# Substitutions in a nanobody modelled against NrdH-redoxin

Target, NrdH-redoxin: MTIYTSPSCTNCQALKAYLKNKGIDFKEIDVSIDQDAFSKVVIKTKKMELPIIEYKDKYLVGFNINEIEKLYE

Starting nanobody (VHH): QVKLQQSGGGLVQPGGSLRLSCAASESFFSHSITGWYRQAPGNQRELVATITSRGTADYADSVKGRFTISRDNAKNTVYLQMNNLEPGDTAVYYCNLAMMSEDTFFVMYWGQGTQVTVSS

Structure prediction before any mutation:
Amino acid sequence: MTIYTSPSCTNCQALKAYLKNKGIDFKEIDVSIDQDAFSKVVIKTKKMELPIIEYKDKYLVGFNINEIEKLYE
Amino acid sequence: QVKLQQSGGGLVQPGGSLRLSCAASESFFSHSITGWYRQAPGNQRELVATITSRGTADYADSVKGRFTISRDNAKNTVYLQMNNLEPGDTAVYYCNLAMMSEDTFFVMYWGQGTQVTVSS
């Protein structure tokens, strides 16, 4: 699982806390440092919003527990 | 308060070209990622082009090869050159500016919207 975050993003901090509590491993990309990574991912999601979760060719935008849990079905 | 003033747009025939402009009122434009969205009637607003502060551009598949995004940091302006326009490109086009740095909140600013109509 790869997540796209920024330091000042409240929902990004909530997502990280949720994933750590569930024991889910993730790679974090800080888009405030890596604009190229942000540019490439937001073209796929069609909007500049954070956080973004990438898992097995799927992209979720925002922090929604129900949608995250569907990724592991 | 950041203001994004859009210009350009209008009515063109298929195969025609238009150039959209979006000027920001603030000097921090040069540190931002900017882009163009479009919204056709009945659809959600969708991102079609982005350009990083360093000038790296990315495009949605639907416009790749026909649209070119560029920026002029001295004028705080982002452009969208639209070539070989099709009726499916008919939409309201919005520029945006996203502030992203280690020390700054992620904040989005929007232009007022510009109608582009490609006649059949």
């Amino acid at each position: 699982m790869t997540i796209y975050t920024s330091p000042s993003c409240t929902n990004c901090q909530a997502l990280k806390a949720y994933l750590k509590n569930k024991g889910i491993d993730f790679k974090e990309i800080d888009v405030s440092i890596d604009q190229d990574a942000f540019s490439k991912v937001v073209i796929k999601t069609k909007k500049m919003e954070l956080p973004i979760i990438e898992y097995k060719d799927k992209y979720l935008v925002g922090f929604n527990i129900n949608e995250i849990e569907k990724l592991y079905e | 308060q950041v203001k994004l003033q859009q210009s350009g747009g209008g009515l063109v025939q298929p195969g025609g070209s238009l150039r959209l402009s979006c000027a920001a009122s603030e000097s921090f434009f040069s540190h931002s990622i900017t882009g163009w969205y479009r919204q056709a009637p009945g659809n959600q607003r969708e991102l079609v082009a982005t350009i990083t502060s360093r000038g790296t551009a990315d495009y949605a598949d639907s416009v790749k090869g026909r649209f070119t995004i560029s920026r002029d940091n001295a004028k705080n302006t982002v452009y969208l050159q639209m070539n070989n326009l099709e009726p499916g490109d008919t939409a309201v086009y919005y520029c945006n500016l996203a502030m992203m740095s280690e020390d700054t909140f992620f904040v989005m600013y929007w232009g007022q919207g510009t109608q582009v109509t490609v006649s059949s």

The site centred on the target helix running from Gln35 to Ile43, flanked by loops carrying Ser8, Val31 and Lys46 to Met48. The nanobody's CDR1 and CDR2 lay along the helix, and CDR3 reached toward target Ser8 and Phe38. From the framework, Tyr37, Glu46 and Leu47 engaged the target's Lys46 loop. Numbering is sequential along each chain, without an antibody scheme, and all substitutions are in the nanobody.

All structures and binding outcomes here were computed, not measured.

## Step 1: Ser53Leu/Asp58Tyr

With the starting sequence as the parent, Ser53Leu/Asp58Tyr sharply lowered predicted affinity. Ser53 had hydrogen-bonded to target Gln35, and Asp58 to target Ser39. The variant could not be placed reliably, so its contacts were unknown, but leucine has no hydroxyl to offer Gln35, and tyrosine is much bulkier than aspartate.

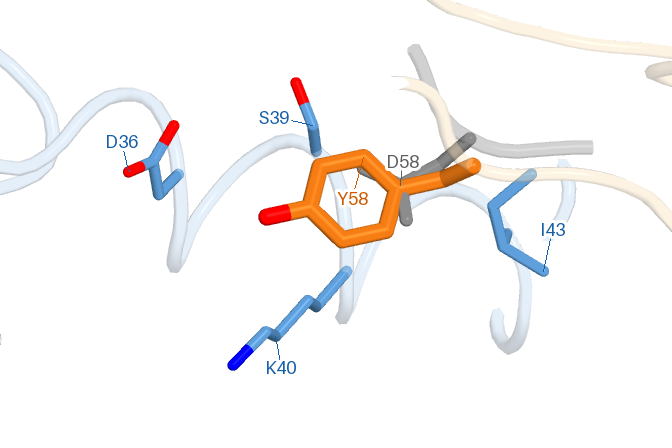
Asp58Tyr near Ser39 and Lys40, with the old side chain gray, the new one orange and target residues blue. Dashes in these pictures mark polar contacts in a single prediction; the text counts only contacts that most of the models share.

## Step 2: Ser32Gly/Arg54Asn/Asp58Tyr/Glu102Thr

Modelling placed Ser32Gly/Arg54Asn/Asp58Tyr/Glu102Thr far below the parent sequence, with no dependable binding mode. Nanobody Ser32 and Arg54 had been peripheral, while Glu102 had rested against target Ile33. Tyrosine at 58, shared with step 1, was a natural suspect, though it was not tested alone.

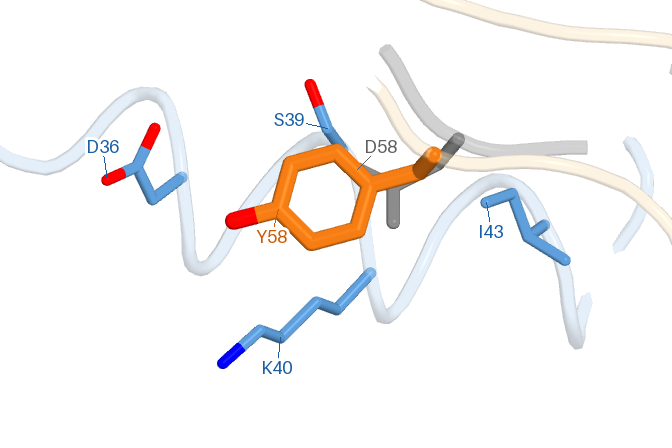
Asp58Tyr beside target Asp36, Ser39, Lys40 and Ile43.

## Step 3: Tyr59Arg/Ser101Thr/Glu102Asp/Phe106Val

The Tyr59Arg/Ser101Thr/Glu102Asp/Phe106Val change seemed to hurt predicted binding, and left the orientation uncertain. Tyr59 and Ser101 had only grazed the target, but Phe106 had covered its Phe38, Met48 and Leu50. Valine may have been too short to reach that hydrophobic patch.

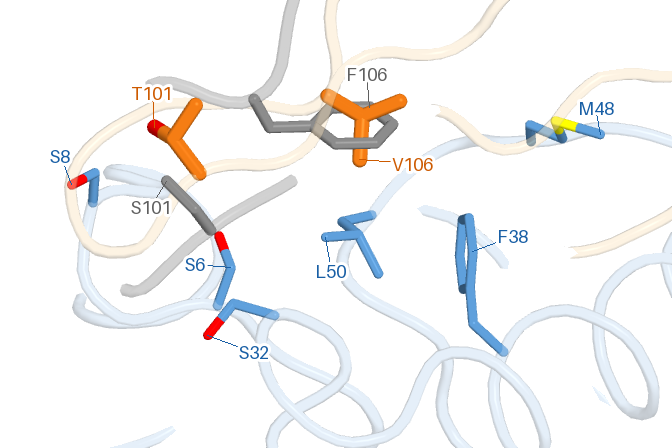
Phe106Val and Ser101Thr with target Ser8, Ser32, Phe38 and Met48.

## Step 4: Thr52Ser/Arg54Tyr/Asp58Thr/Thr104Lys

Relative to the parent, Thr52Ser/Arg54Tyr/Asp58Thr/Thr104Lys greatly reduced computed affinity, and no convincing complex emerged. Serine removed a methyl group from Thr52, which had leaned on target Gln35, and threonine may have been poorly shaped to replace Asp58's bond to target Ser39.

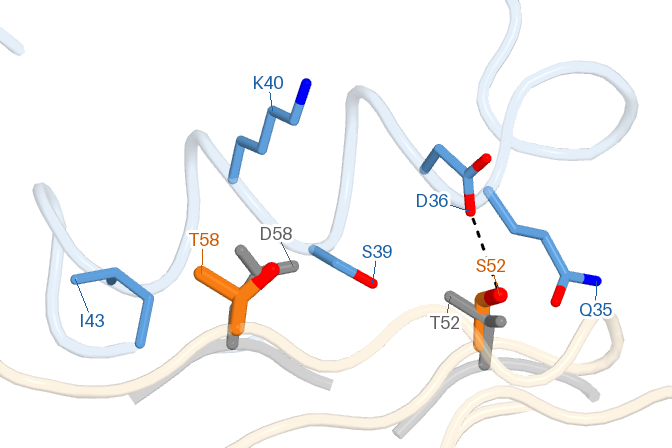
Asp58Thr and Thr52Ser near target Gln35, Asp36 and Ser39.

## Step 5: His31Thr/Ile33Leu/Thr52His/Tyr59Ile

His31Thr/Ile33Leu/Thr52His/Tyr59Ile ranked far beneath the parent in the predictions, without a settled pose. Nanobody Ile33 had fitted against target Phe38, Ser39 and Met48. Leucine is similarly hydrophobic but branches differently, and histidine at 52 added bulk beside target Gln35, so either could have disturbed the fit.

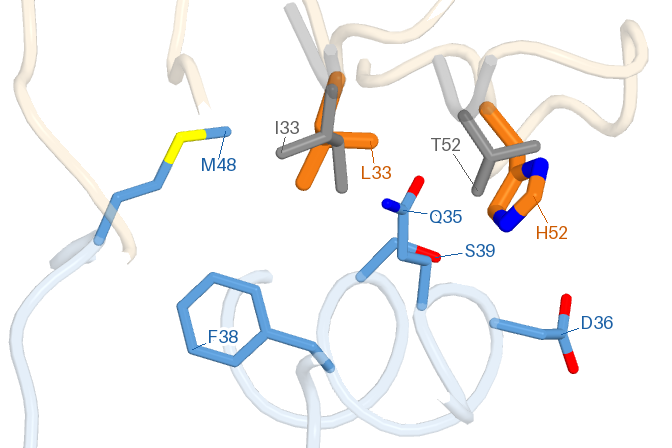
Ile33Leu and Thr52His facing target Gln35, Phe38, Ser39 and Met48.

## Step 6: Ser53Gln/Phe106Gln

The Ser53Gln/Phe106Gln pair appeared to weaken modelled binding. The geometry was unresolved, but both substitutions offered plausible reasons: glutamine lengthened the small side chain bonded to target Gln35, and put a polar amide where Phe106 had met hydrophobic target residues.

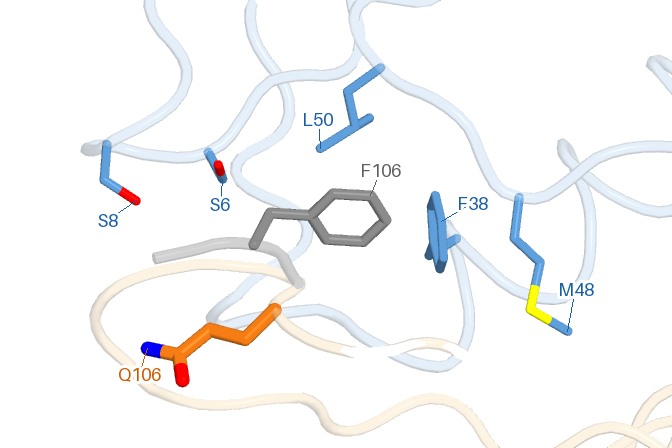
Phe106Gln beside target Phe38, Met48 and Leu50.

## Step 7: Thr50Ala/Tyr59Glu/Thr104Gly/Phe106Gln

Against the parent, Thr50Ala/Tyr59Glu/Thr104Gly/Phe106Gln cut predicted affinity severely and gave no trustworthy placement. Thr50 had both hydrogen-bonded to target Ser39 and touched target Ile43 and Met48. Alanine lacks its hydroxyl and some of its bulk, which may have compounded the polar substitution at 106.

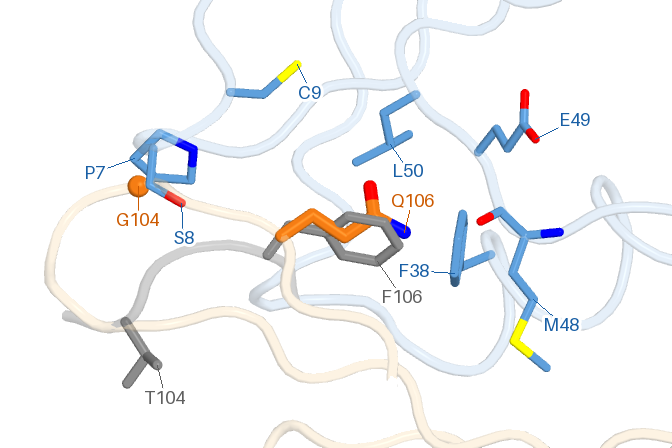
Phe106Gln and Thr104Gly near target Ser8, Phe38 and Met48, with the variant laid onto the earlier design's pose.

## Step 8: Thr52Phe/Met100Tyr/Ser101Gln/Glu102Ile

The calculations put Thr52Phe/Met100Tyr/Ser101Gln/Glu102Ile far behind the parent and could not position it with confidence. Met100 had nestled against target Val31 and Phe38. Rigid aromatic rings there and at 52, beside target Gln35, perhaps demanded more room than was available.

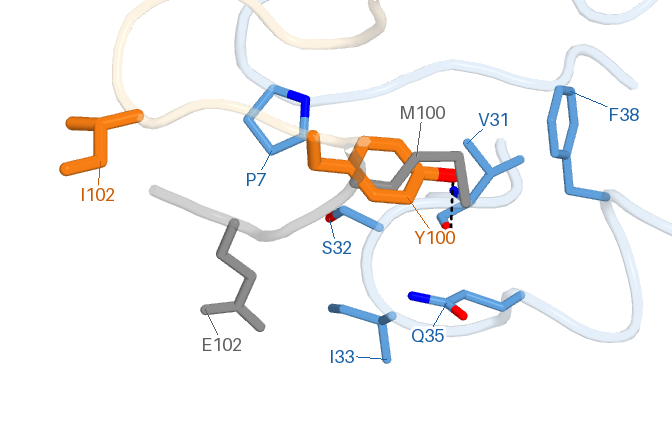
Met100Tyr and Glu102Ile near target Val31, Ile33 and Phe38.

## Step 9: Gly35Pro/Asp58Glu

Gly35Pro/Asp58Glu seemed to impair predicted binding, again leaving the pose in doubt. Glutamate kept the charge of Asp58 but lengthened its reach toward target Ser39 and Lys40. Gly35 had scarcely contacted target Met48, yet proline could have strained the nanobody's own backbone.

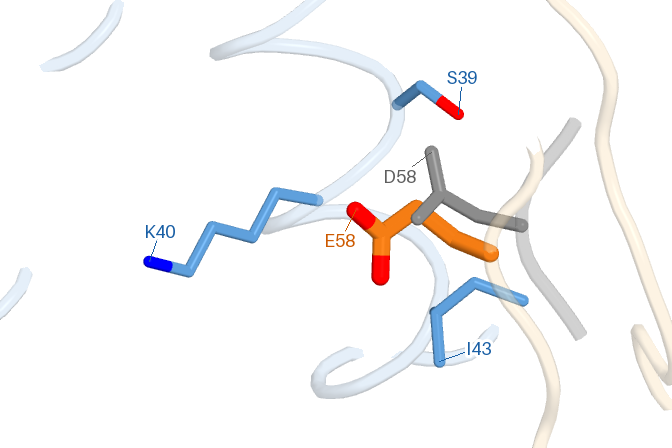
Asp58Glu alongside target Ser39, Lys40 and Ile43.

## Step 10: Glu102Arg/Phe106Met

With the parent as the baseline, Glu102Arg/Phe106Met raised predicted affinity, and the variant became the new parent. Arg102 kept the contact with target Ile33, reached target Pro7 and formed a salt bridge with target Asp30, which glutamate could not do. Met106 still covered target Phe38 and Met48, although its contact with Leu50 and backbone bond to Ser8 disappeared. Nanobody Thr50 also lost touch with target Met48. The charge pairing was the likeliest benefit, though neither substitution was isolated.

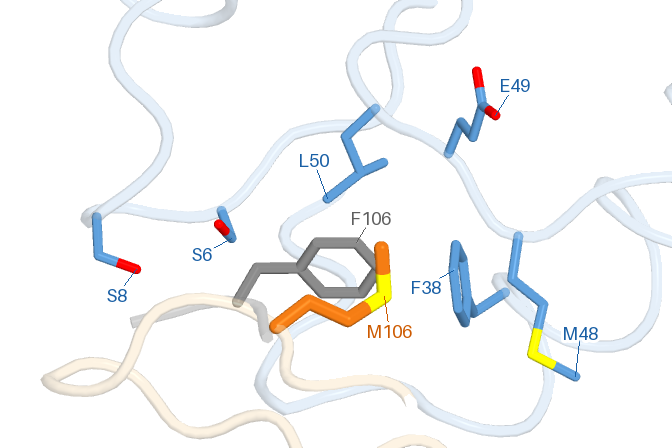
Phe106Met with target Ser8, Phe38, Met48 and Leu50.

## Step 11: Ser32Ile/Ile33Glu

Modelling placed Ser32Ile/Ile33Glu far below the new parent, with no credible complex. Nanobody Ser32 had only brushed target Gln35, whereas nanobody Ile33 had lain against target Ser39 and Met48. Burying a carboxylate beside that methionine would probably be costly.

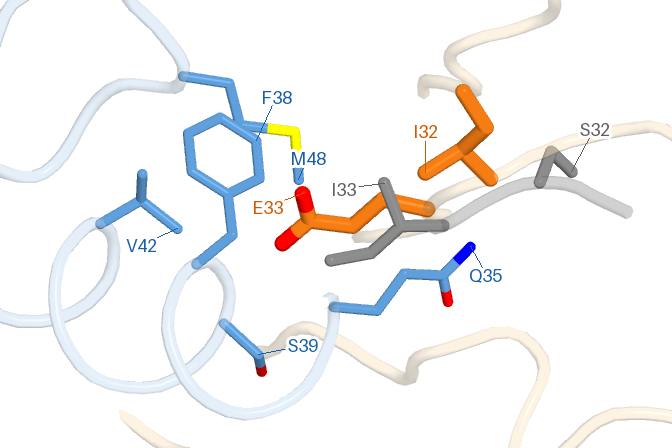
Ile33Glu and Ser32Ile near target Gln35, Phe38 and Met48, with the variant superimposed on the earlier design's pose.

## Step 12: Ser30Lys/Met100Ile/Thr104Arg/Phe105Pro

The Ser30Lys/Met100Ile/Thr104Arg/Phe105Pro change appeared to help predicted binding and was carried forward. Lys30 made no lasting contact, Ile100 retained methionine's contacts with target Val31, Ser32 and Phe38, and Arg104 kept the backbone bond to target Ser8. Pro105 largely withdrew from that serine, but nanobody Ser101 gained a backbone bond to it, and Thr50 recovered target Met48. Proline may have favored a better CDR3 conformation, though the contributions could not be separated.

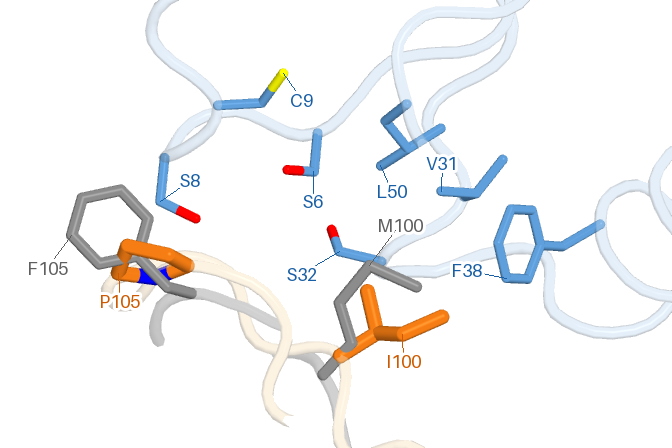
Met100Ile and Phe105Pro near target Ser8, Val31, Ser32 and Phe38.

## Step 13: His31Arg/Arg104Pro

Compared with that parent, His31Arg/Arg104Pro lowered computed affinity. Arg31 preserved the backbone bond to target Gln35, but Pro104 lost the one to target Ser8. Proline has no amide hydrogen and restricts the backbone, which may explain the loss. A new backbone bond from Arg102 to the same serine apparently did not compensate.

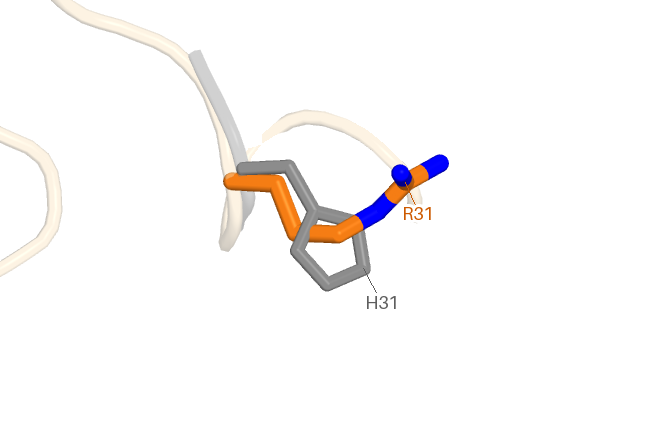
His31Arg, with no target residue close enough to be drawn.

## Step 14: Asp58Tyr/Ile100Gly

Asp58Tyr/Ile100Gly fell far below the parent in the predictions and had no reliable pose. Glycine removed the side chain that had met target Val31, Ser32 and Phe38. Tyrosine at 58 once more accompanied a large loss, suggesting that a ring fitted poorly against the target helix.

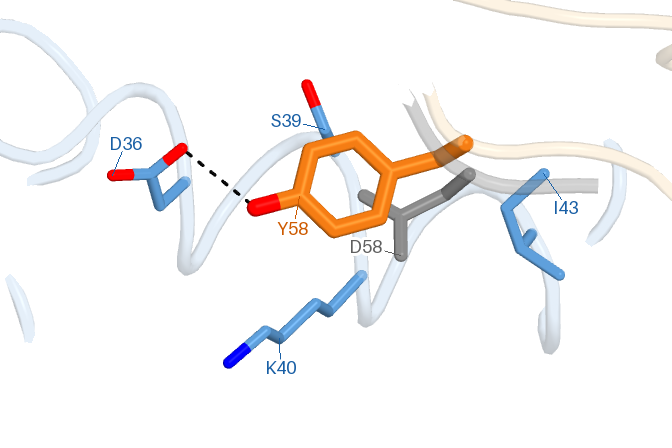
Asp58Tyr next to target Asp36, Ser39, Lys40 and Ile43.

## Step 15: Asp58Glu/Asp103Arg

The Asp58Glu/Asp103Arg change seemed to do little to predicted binding, and the parent was kept. Glu58 stayed against target Ser39, Lys40 and Ile43 but lost the hydrogen bond to Ser39, while position 103 remained marginal. That bond thus looked dispensable here, and the loss in step 9 may have owed more to Gly35Pro.

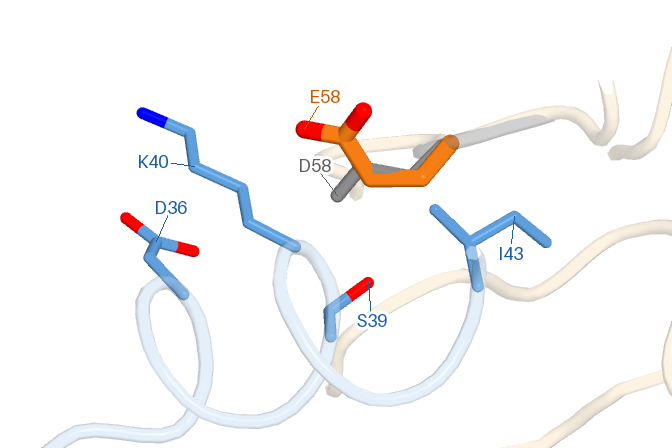
Asp58Glu near target Ser39, Lys40 and Ile43.

## Step 16: Ile33Leu/Thr50Glu/Ala98Val/Arg102Ala

Relative to the parent, Ile33Leu/Thr50Glu/Ala98Val/Arg102Ala markedly reduced expected affinity, and the binding mode became uncertain. Alanine could not maintain Arg102's salt bridge to target Asp30, glutamate at 50 brought charge beside target Met48, and leucine again reshaped the contact with target Phe38. Any of these might have contributed.

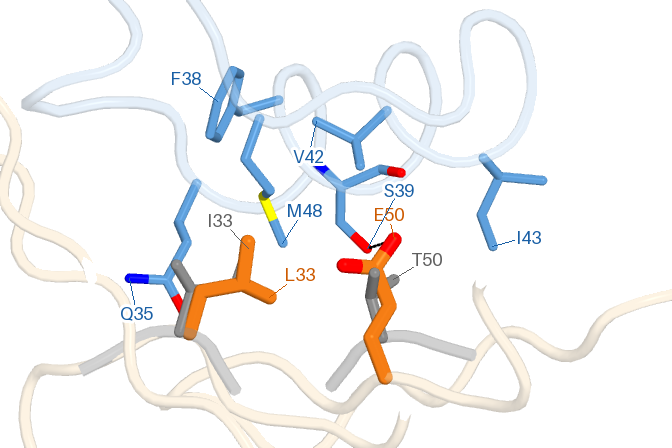
Ile33Leu and Thr50Glu facing target Phe38, Ser39, Ile43 and Met48.

## Step 17: Ser53Asn/Pro105Phe

The calculations placed Ser53Asn/Pro105Phe below the parent. Asn53 touched target Gln35 and kept the backbone bond, but lost the side-chain bond that serine had made. The restored Phe105 only skimmed target Ser8. Although nanobody Thr52 gained a hydrogen bond to target Asp36, losing the serine hydroxyl or the proline's rigidity probably mattered more.

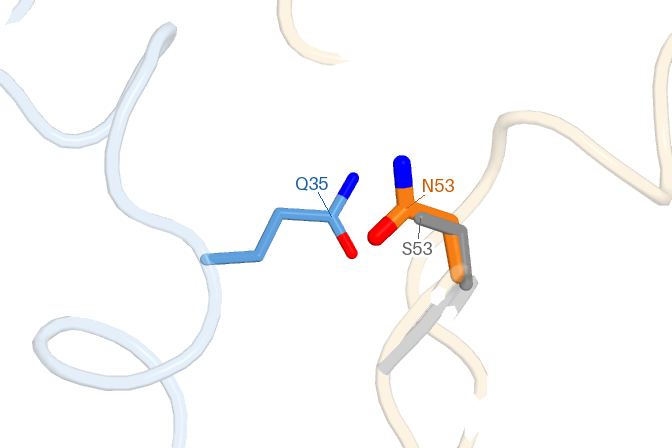
Ser53Asn beside target Gln35.

## Step 18: Asn96Val/Met106Leu

Asn96Val/Met106Leu seemed to help modelled binding, and this variant became the parent. Val96 settled against target Met48, which asparagine had hardly reached, and Leu106 kept the contact with target Phe38. Nanobody Ile100 exchanged target Phe38 for Ser6, Arg102 regained target Ile33, and nanobody Ile33 lost target Met48. A nonpolar partner for that methionine at 96 was a plausible source of the gain.

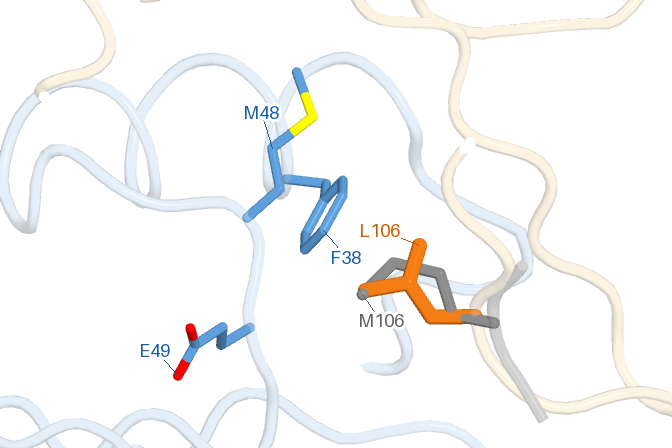
Met106Leu near target Phe38, Met48 and Glu49.

## Step 19: Phe28Val/Asp58Asn/Ser101Pro/Leu106Met

With that parent as the baseline, Phe28Val/Asp58Asn/Ser101Pro/Leu106Met raised predicted affinity, and all four were retained. Position 28 stayed clear of the target. Asn58 kept the hydrogen bond to target Ser39 and the contact with Lys40, though not Ile43, so a negative charge appeared unnecessary. Pro101 gave up the backbone bond to target Ser8, and Met106 remained on target Phe38.

Elsewhere, Thr50 added a bond to the target's Ser39 backbone, Leu47 reached target Lys47, and Ile100 returned from target Ser6 to Phe38. These shifts did not reveal which substitution was responsible.

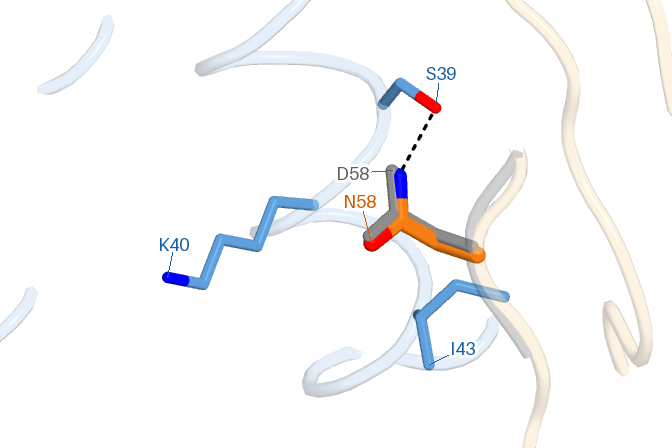
Asp58Asn with target Ser39, Lys40 and Ile43.

## The resulting design

The best design combined steps 10, 12, 18 and 19. It ranked far above the start in predicted binding, with a confidently modelled interface.

Final sequence: QVKLQQSGGGLVQPGGSLRLSCAASESVFKHSITGWYRQAPGNQRELVATITSRGTANYADSVKGRFTISRDNAKNTVYLQMNNLEPGDTAVYYCVLAMIPRDRPMVMYWGQGTQVTVSS

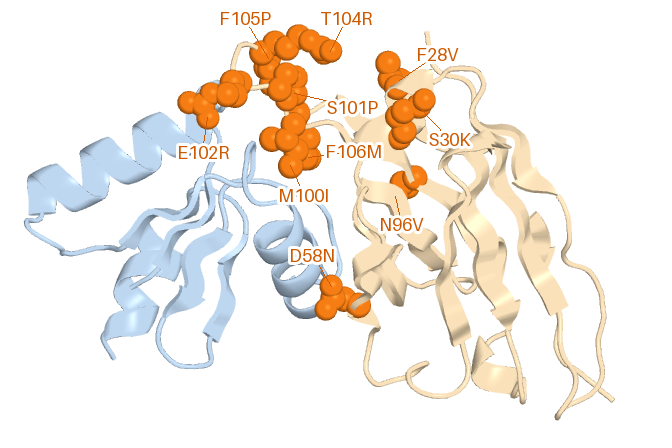
The whole final complex, target pale blue and nanobody pale orange, with side chains that differ from the start as orange spheres.

## What the predictions favor on this target

Along the target helix, the predictions favored compact side chains: nanobody Ser53 and Thr52 at target Gln35, and Thr50 and Asn58 at target Ser39. Aspartate or glutamate was also accommodated at 58. The target's hydrophobic surface around Val31, Phe38 and Met48 suited aliphatic partners, namely nanobody Ile33, Val96, Ile100, Met108 and methionine or leucine at 106.

At the edge, the models favored arginine at 102, opposite target Asp30, and a backbone at 104 able to bond to target Ser8. Prolines at 101 and 105 both arrived in improved variants. Framework Tyr37, Glu46 and Leu47 held the target's Lys46 loop, including a Glu46 salt bridge, but were never varied.

The predictions argued against replacing nanobody Ile33, Thr50, Thr52 or Ser53, and against tyrosine or threonine at 58, tyrosine or glycine at 100, valine or glutamine at 106, and proline at 35 or 104. Because every step combined substitutions, these preferences remain inferences.